Substitutions in a minibinder against a PF07872 family protein

The target is a PF07872 family protein from Peptostreptococcaceae, possibly a single domain of it.

Target sequence: MNKNIKARSIKFKYQTGVSATGKPKYSYNTIGNIDSAVSDEIIFGMVEVIAKVQQTPSADVEIAETTVLN

Starting binder sequence: MSEATRKNLIYVLTLLQRIYDAADKGDDEALAEIEQEIKNIEIPKDEESKRLTSKKKMLEYMEEIKNMPKKKLKKKKKEFRLFLKAIFGIN

Here is the predicted structure of the unmutated complex.
Amino acid sequence: MNKNIKARSIKFKYQTGVSATGKPKYSYNTIGNIDSAVSDEIIFGMVEVIAKVQQTPSADVEIAETTVLN
Amino acid sequence: MSEATRKNLIYVLTLLQRIYDAADKGDDEALAEIEQEIKNIEIPKDEESKRLTSKKKMLEYMEEIKNMPKKKLKKKKKEFRLFLKAIFGIN
């Protein structure tokens, strides 16, 4: 059984509000379907550029990976 | 992300690529044209597009690119072309 990366996505996390209990609420802008061959360096470079031009500063940036066991 | 948001993001990133290219060539006429295109962007009204695009920050970053040392500018130009091709399939 092999673990293979099917796809990666870049998720820009934005705080959109506060819940009734005072906890932050978040929403995401997602750039998906990134080829598994794309290096982390390329992804980090794109994140840096988007941060330069985006209106709302993201609270965090996450990389999500989808893997397949076969 | 919606198709409108994705198209807007691609357009914004393509403008940045053209800025890198024009700055590397010292093409002040192209830079002036791109500045006007930035000012005229019609940002889609959905919340995703609004978060992703600031005309003010694009113009500020354009000034940053125009003032980059030549070595850094050539490196950024090359890297950014790779980003567009690798992530969005744009040549």

Nothing here is measured: every structure and every effect on binding is a computed prediction.

1. p.Glu64Gln alters a residue in binder helix 4 that forms a salt bridge with target Lys52. If it is introduced, predicted binding stays about the same. Gln64 only grazes the lysine, so the charge pair seems dispensable. The starting design remains the running best.

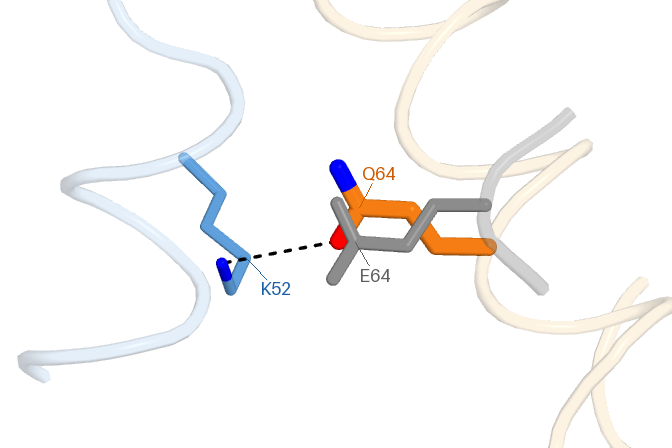
Close-up of p.Glu64Gln with target Lys52, showing the old side chain in gray, the new one in orange and the target in blue. These views use one predicted model apiece and draw its polar contacts as dashes; some don't hold up in repeat predictions, and the text doesn't count them.

2. p.Glu64Leu replaces the same salt-bridging glutamate with a hydrophobic residue. It appears beneficial to predicted binding and becomes the running best. Leu64 makes no lasting target contact, but binder Lys57 now packs against target Lys52. Since glutamine also removes the charge, the gain may reflect leucine's nonpolar, helix-favoring character.

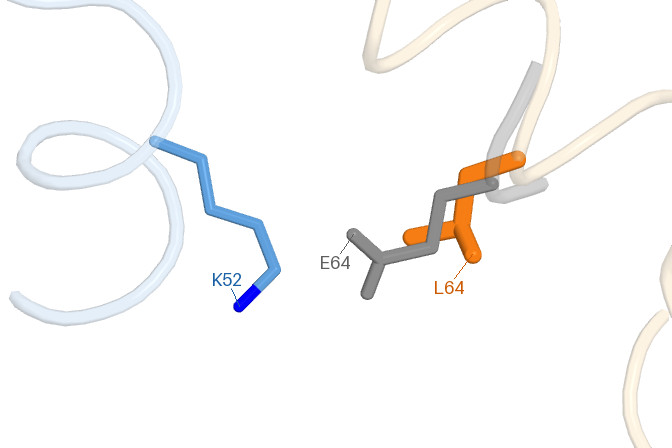
p.Glu64Leu beside target Lys52.

3. p.Thr53Leu changes a binder loop residue that brushes target Val53, Gln54 and Gln55. The predicted consequence for complex formation is a large loss. Leu53 touches them just as lightly, but backbone hydrogen bonds from binder Glu48 to target Asn29 and binder Arg51 to target Thr56 disappear. Threonine may help shape this segment.

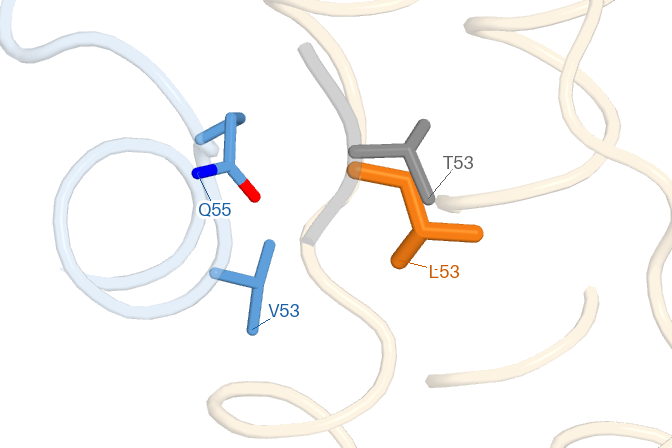
p.Thr53Leu with target Val53 and Gln55.

4. p.Ala86Gln enlarges a residue in binder helix 5 that rests on target Val38 and Ile42. The prediction is a probable wash. Gln86 keeps only Val38, suggesting that this spot tolerates a longer polar side chain without profiting from it.

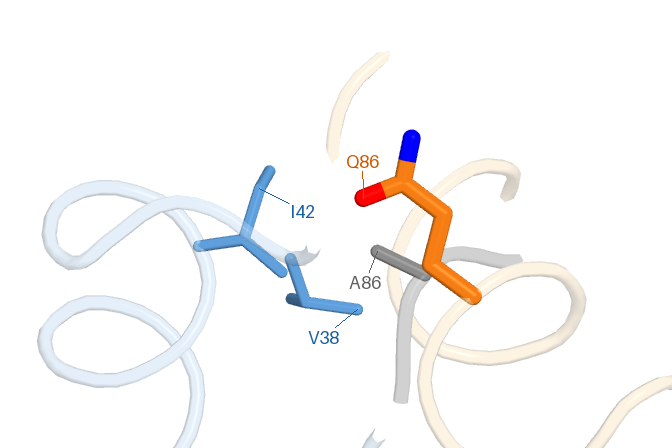
p.Ala86Gln with target Val38 and Ile42.

5. p.Lys57Trp replaces a helix 4 lysine that packs against target Lys52 and Val53 and hydrogen-bonds to the Gln54 backbone. In the model, the variant engages the target far less strongly than the running best. No reliable bound arrangement emerges. A rigid indole probably cannot reproduce lysine's slim packing and the reach of its terminal amine.

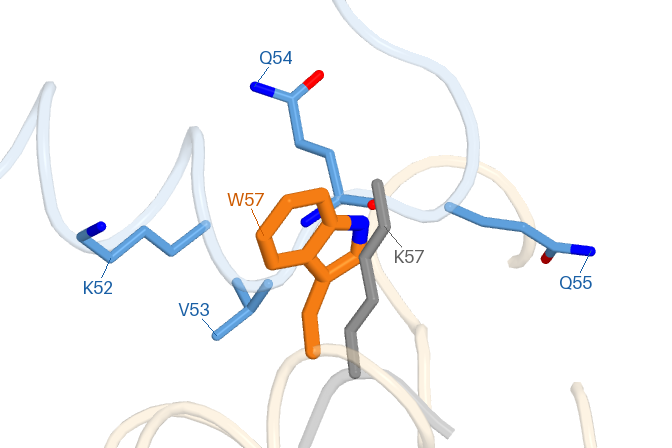
p.Lys57Trp with target Lys52, Val53, Gln54 and Gln55.

6. p.Lys50Tyr alters a residue in binder helix 3 that skims target Gln55. Where it is made, predicted affinity is roughly preserved. Tyr50 does pack against Gln55, but covering this polar side chain seems to add little, and Lys50 stays.

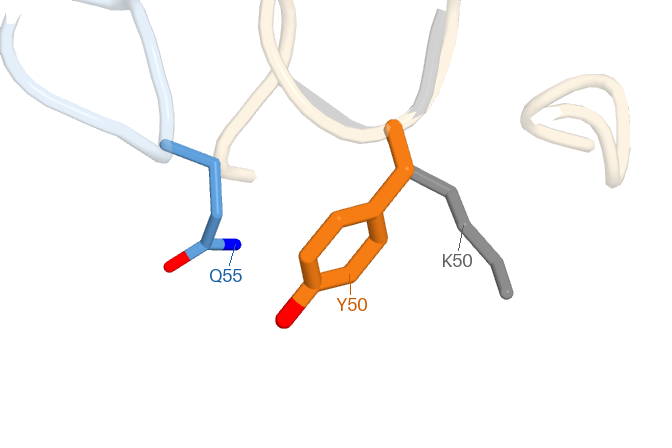
p.Lys50Tyr beside target Gln55.

7. p.Leu64Trp enlarges a binder residue with no persistent target contact. If it is introduced, predicted binding stays about the same. Trp64 merely brushes target Lys52. This fits a preference for nonpolar character at position 64, with no reward for extra size, and Leu64 stays.

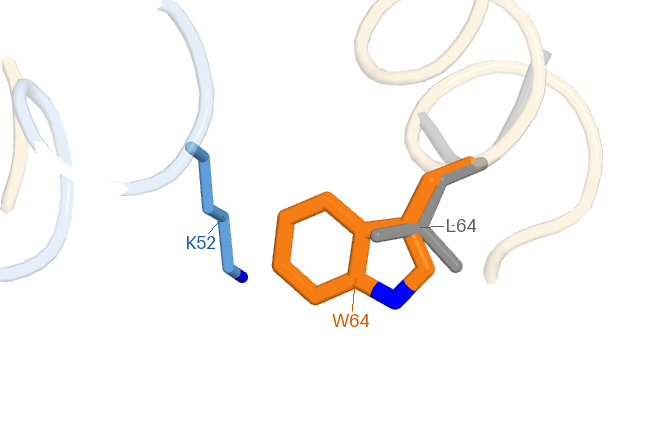
p.Leu64Trp beside target Lys52.

8. p.Ser54Lys changes a binder loop residue that shares a backbone hydrogen bond with target Val53 and lies against Gln55, hydrogen-bonding to it too. It appears highly detrimental to predicted binding. The model cannot place the binder with confidence, perhaps because a long side chain disturbs the close approach of the backbones.

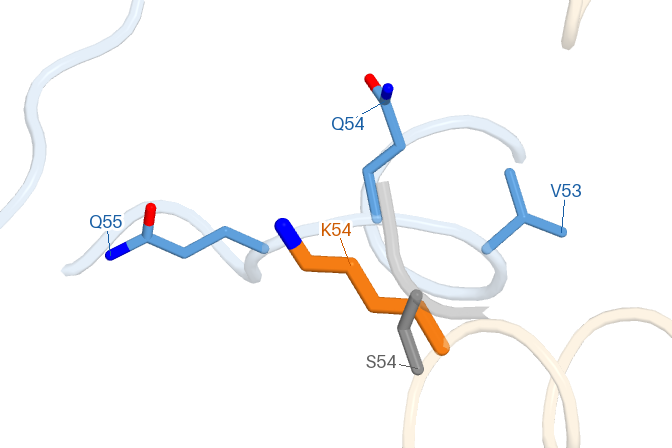
p.Ser54Lys with target Val53, Gln54 and Gln55.

9. p.Phe83Tyr adds a hydroxyl to a helix 5 ring lying on Ile42, Gly45 and Met46 of the target helix. The predicted consequence is a gain, making this the running best. Tyr83 keeps those partners, while binder Phe80 and Leu84 pick up packing against target Met46. The hydroxyl has no evident partner, so it may act by reseating helix 5.

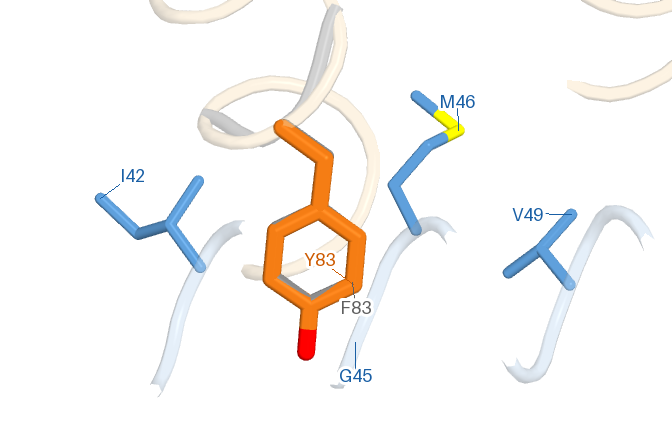
p.Phe83Tyr with target Ile42, Gly45, Met46 and Val49.

10. p.Leu13Phe enlarges a residue in binder helix 1 that packs against target Met46. The prediction is a probable impairment. Phe13 shifts onto target Val49 and Ile50, and binder Leu16 loses target Val53. The ring may be too bulky to sit where leucine does.

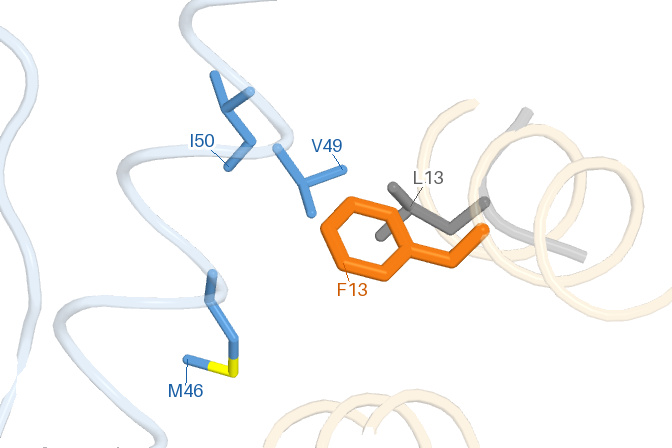
p.Leu13Phe with target Met46, Val49 and Ile50.

11. p.Thr53Gln puts a longer polar residue at the binder loop position that grazes target Val53, Gln54 and Gln55. The variant is predicted to engage the target less strongly than the running best. Its own contacts remain faint, but binder Arg51 again loses its backbone bond to target Thr56. Leucine and glutamine both lack threonine's β-branch and hydroxyl, either of which may steady the loop.

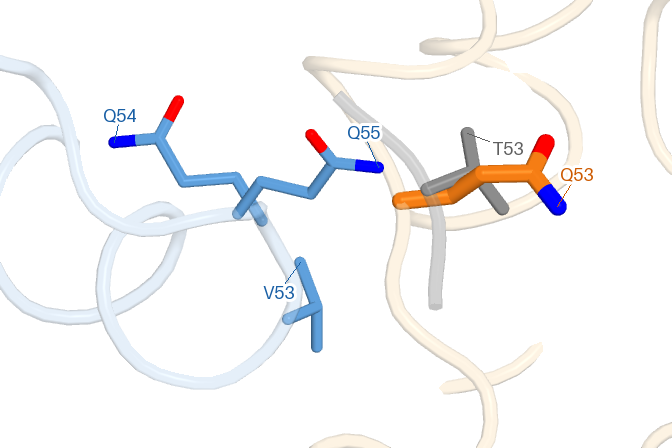
p.Thr53Gln with target Val53, Gln54 and Gln55.

12. p.Tyr61Gln removes a helix 4 ring that leans on target Lys52. Where it is made, computed affinity holds about steady. Gln61 packs against the same lysine, so an aromatic seems unnecessary here. The running best keeps Tyr61.

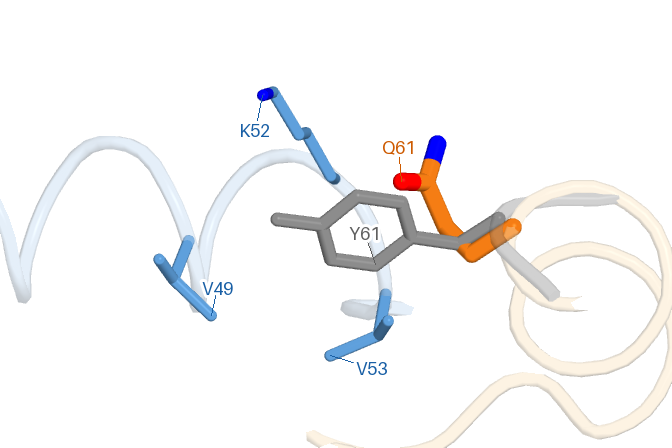
p.Tyr61Gln with target Val49, Lys52 and Val53.

13. p.Leu13Ala trims the binder side chain that rests on target Met46. If it is introduced, predicted binding weakens sharply. Ala13 has no stable target contact, and binder Leu9 and Leu84 lose target Ile50 and Met46, respectively. Taken with the phenylalanine result, this suggests a hydrophobic space sized for leucine.

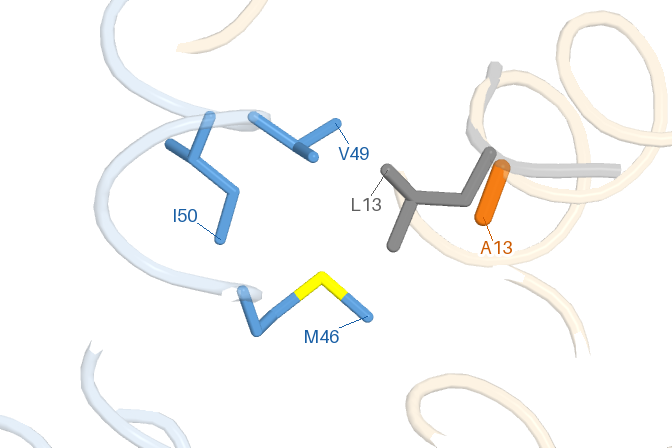
p.Leu13Ala with target Met46, Val49 and Ile50.

14. p.Glu48Tyr changes a helix 3 residue that packs against target Asn29 and hydrogen-bonds to it through the backbone. It appears beneficial in the model and becomes the running best. Tyr48 keeps the hydrogen bond, while binder Arg51 gains bonds to target Ser27 and the Tyr28 backbone. Removing a nearby negative charge may free the arginine to face this target strand.

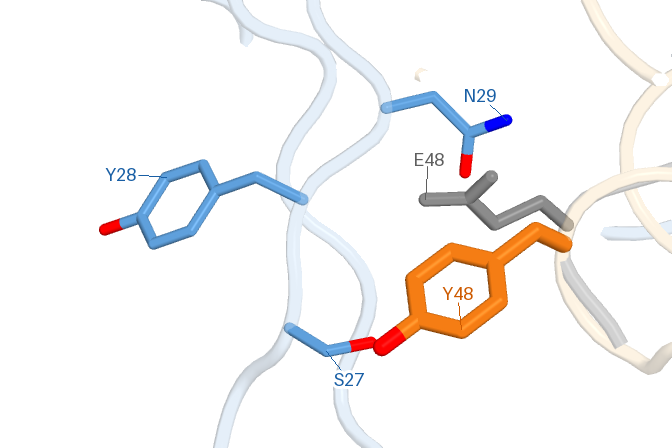
p.Glu48Tyr with target Ser27, Tyr28 and Asn29.

15. p.Ser54Tyr puts a ring on the binder loop residue that packs against target Gln55 and shares a backbone bond with Val53. The predicted consequence is a loss. Tyr54 keeps that bond but moves onto target Gln54, and binder Arg51 loses its bonds to the target backbone at Tyr28 and Thr56. As with lysine, size is the likely problem.

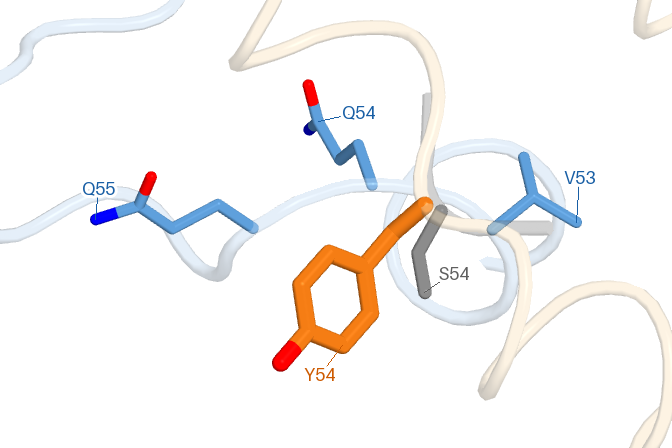
p.Ser54Tyr with target Val53, Gln54 and Gln55.

16. p.Tyr83Trp enlarges the binder ring covering target Ile42, Gly45 and Met46. The prediction is a probable impairment, and a large one. Trp83 also reaches target Val49, but binder Phe88 loses target Met46 and binder Met1 loses target Ile31. The wider ring may push its neighbors out of position.

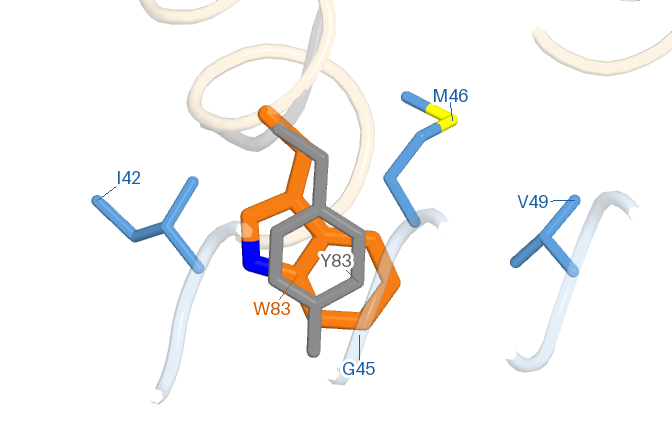
p.Tyr83Trp with target Ile42, Gly45, Met46 and Val49.

17. p.Met1Thr shortens the binder's first residue, which lies across target Asn29, Thr30 and Ile31. The modelled variant engages the target less strongly than the running best. Thr1 makes no sustained contact. New hydrogen bonds from binder Ser2 and Thr5 to that stretch apparently cannot replace methionine's long, flexible nonpolar chain.

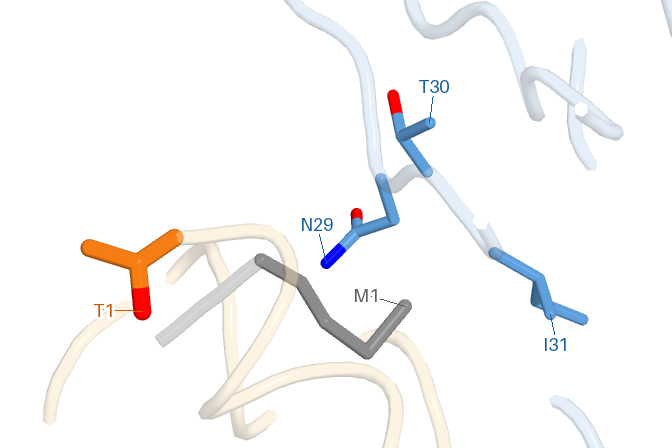
p.Met1Thr with target Asn29, Thr30 and Ile31.

18. p.Tyr83Phe restores the original binder residue where tyrosine packs against target Ile42, Gly45 and Met46. Where it is made, predicted affinity falls steeply. Phe83 loses Gly45, while binder Met1 loses target Asn29 and Thr30, and binder Arg51 loses target Tyr28. This supports a role for the hydroxyl in seating the binder, though the contacts do not show how.

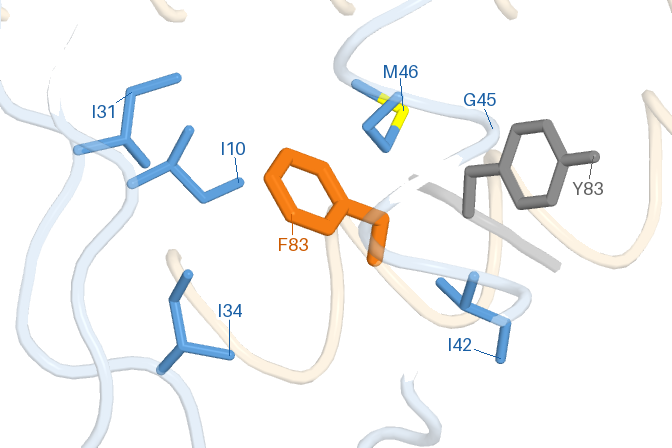
p.Tyr83Phe with target Ile10, Ile31, Ile34, Ile42, Gly45 and Met46.

19. p.Leu9Val shortens a helix 1 residue that packs against target Ile31 and Ile50. If it is introduced, predicted binding weakens. Val9 keeps both partners, but binder Met1 comes away from target Asn29, Thr30 and Ile31. A shorter side chain with less helix propensity may shift the binder's N-terminus.

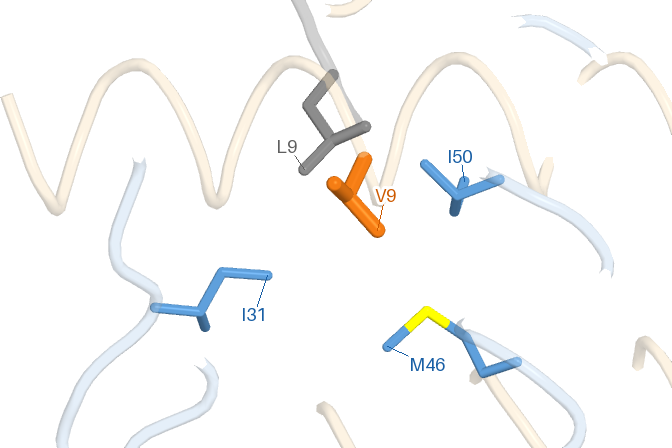
p.Leu9Val with target Ile31, Met46 and Ile50.

The best design overall is design 14, carrying p.Glu48Tyr, p.Glu64Leu and p.Phe83Tyr. It is predicted to bind far better than the starting binder, with a confidently modelled interface.

Final binder sequence: MSEATRKNLIYVLTLLQRIYDAADKGDDEALAEIEQEIKNIEIPKDEYSKRLTSKKKMLEYMELIKNMPKKKLKKKKKEFRLYLKAIFGIN

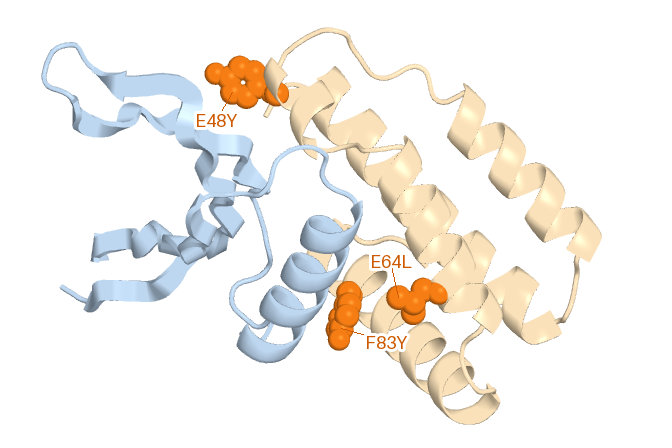
The final complex, with the target in pale blue, the binder in pale orange and the side chains that differ from the start as orange spheres.

On this target, the predictions favor closely fitted hydrophobic packing around Ile31, Ile42, Met46 and Ile50. The binder supplies it through leucines at 9 and 13, a long nonpolar Met1, and Tyr83 over target Gly45, alongside Phe80, Leu84, Ile87 and Phe88, which are not varied here. Position 83 prefers tyrosine to both phenylalanine and tryptophan, and position 13 prefers leucine to both alanine and phenylalanine.

They also favor hydrogen bonding along target Ser27 to Asn29 and Val53 to Thr56. That calls for binder Arg51 with tyrosine rather than glutamate at 48, compact Thr53 and Ser54, and a slender Lys57. Position 64 does better with a nonpolar residue than with a salt bridge to target Lys52, while binder positions 50, 61 and 86 tolerate the changes tried. The models disfavor added bulk at binder positions 13, 53, 54, 57 and 83, and shortening at 1, 9 and 13.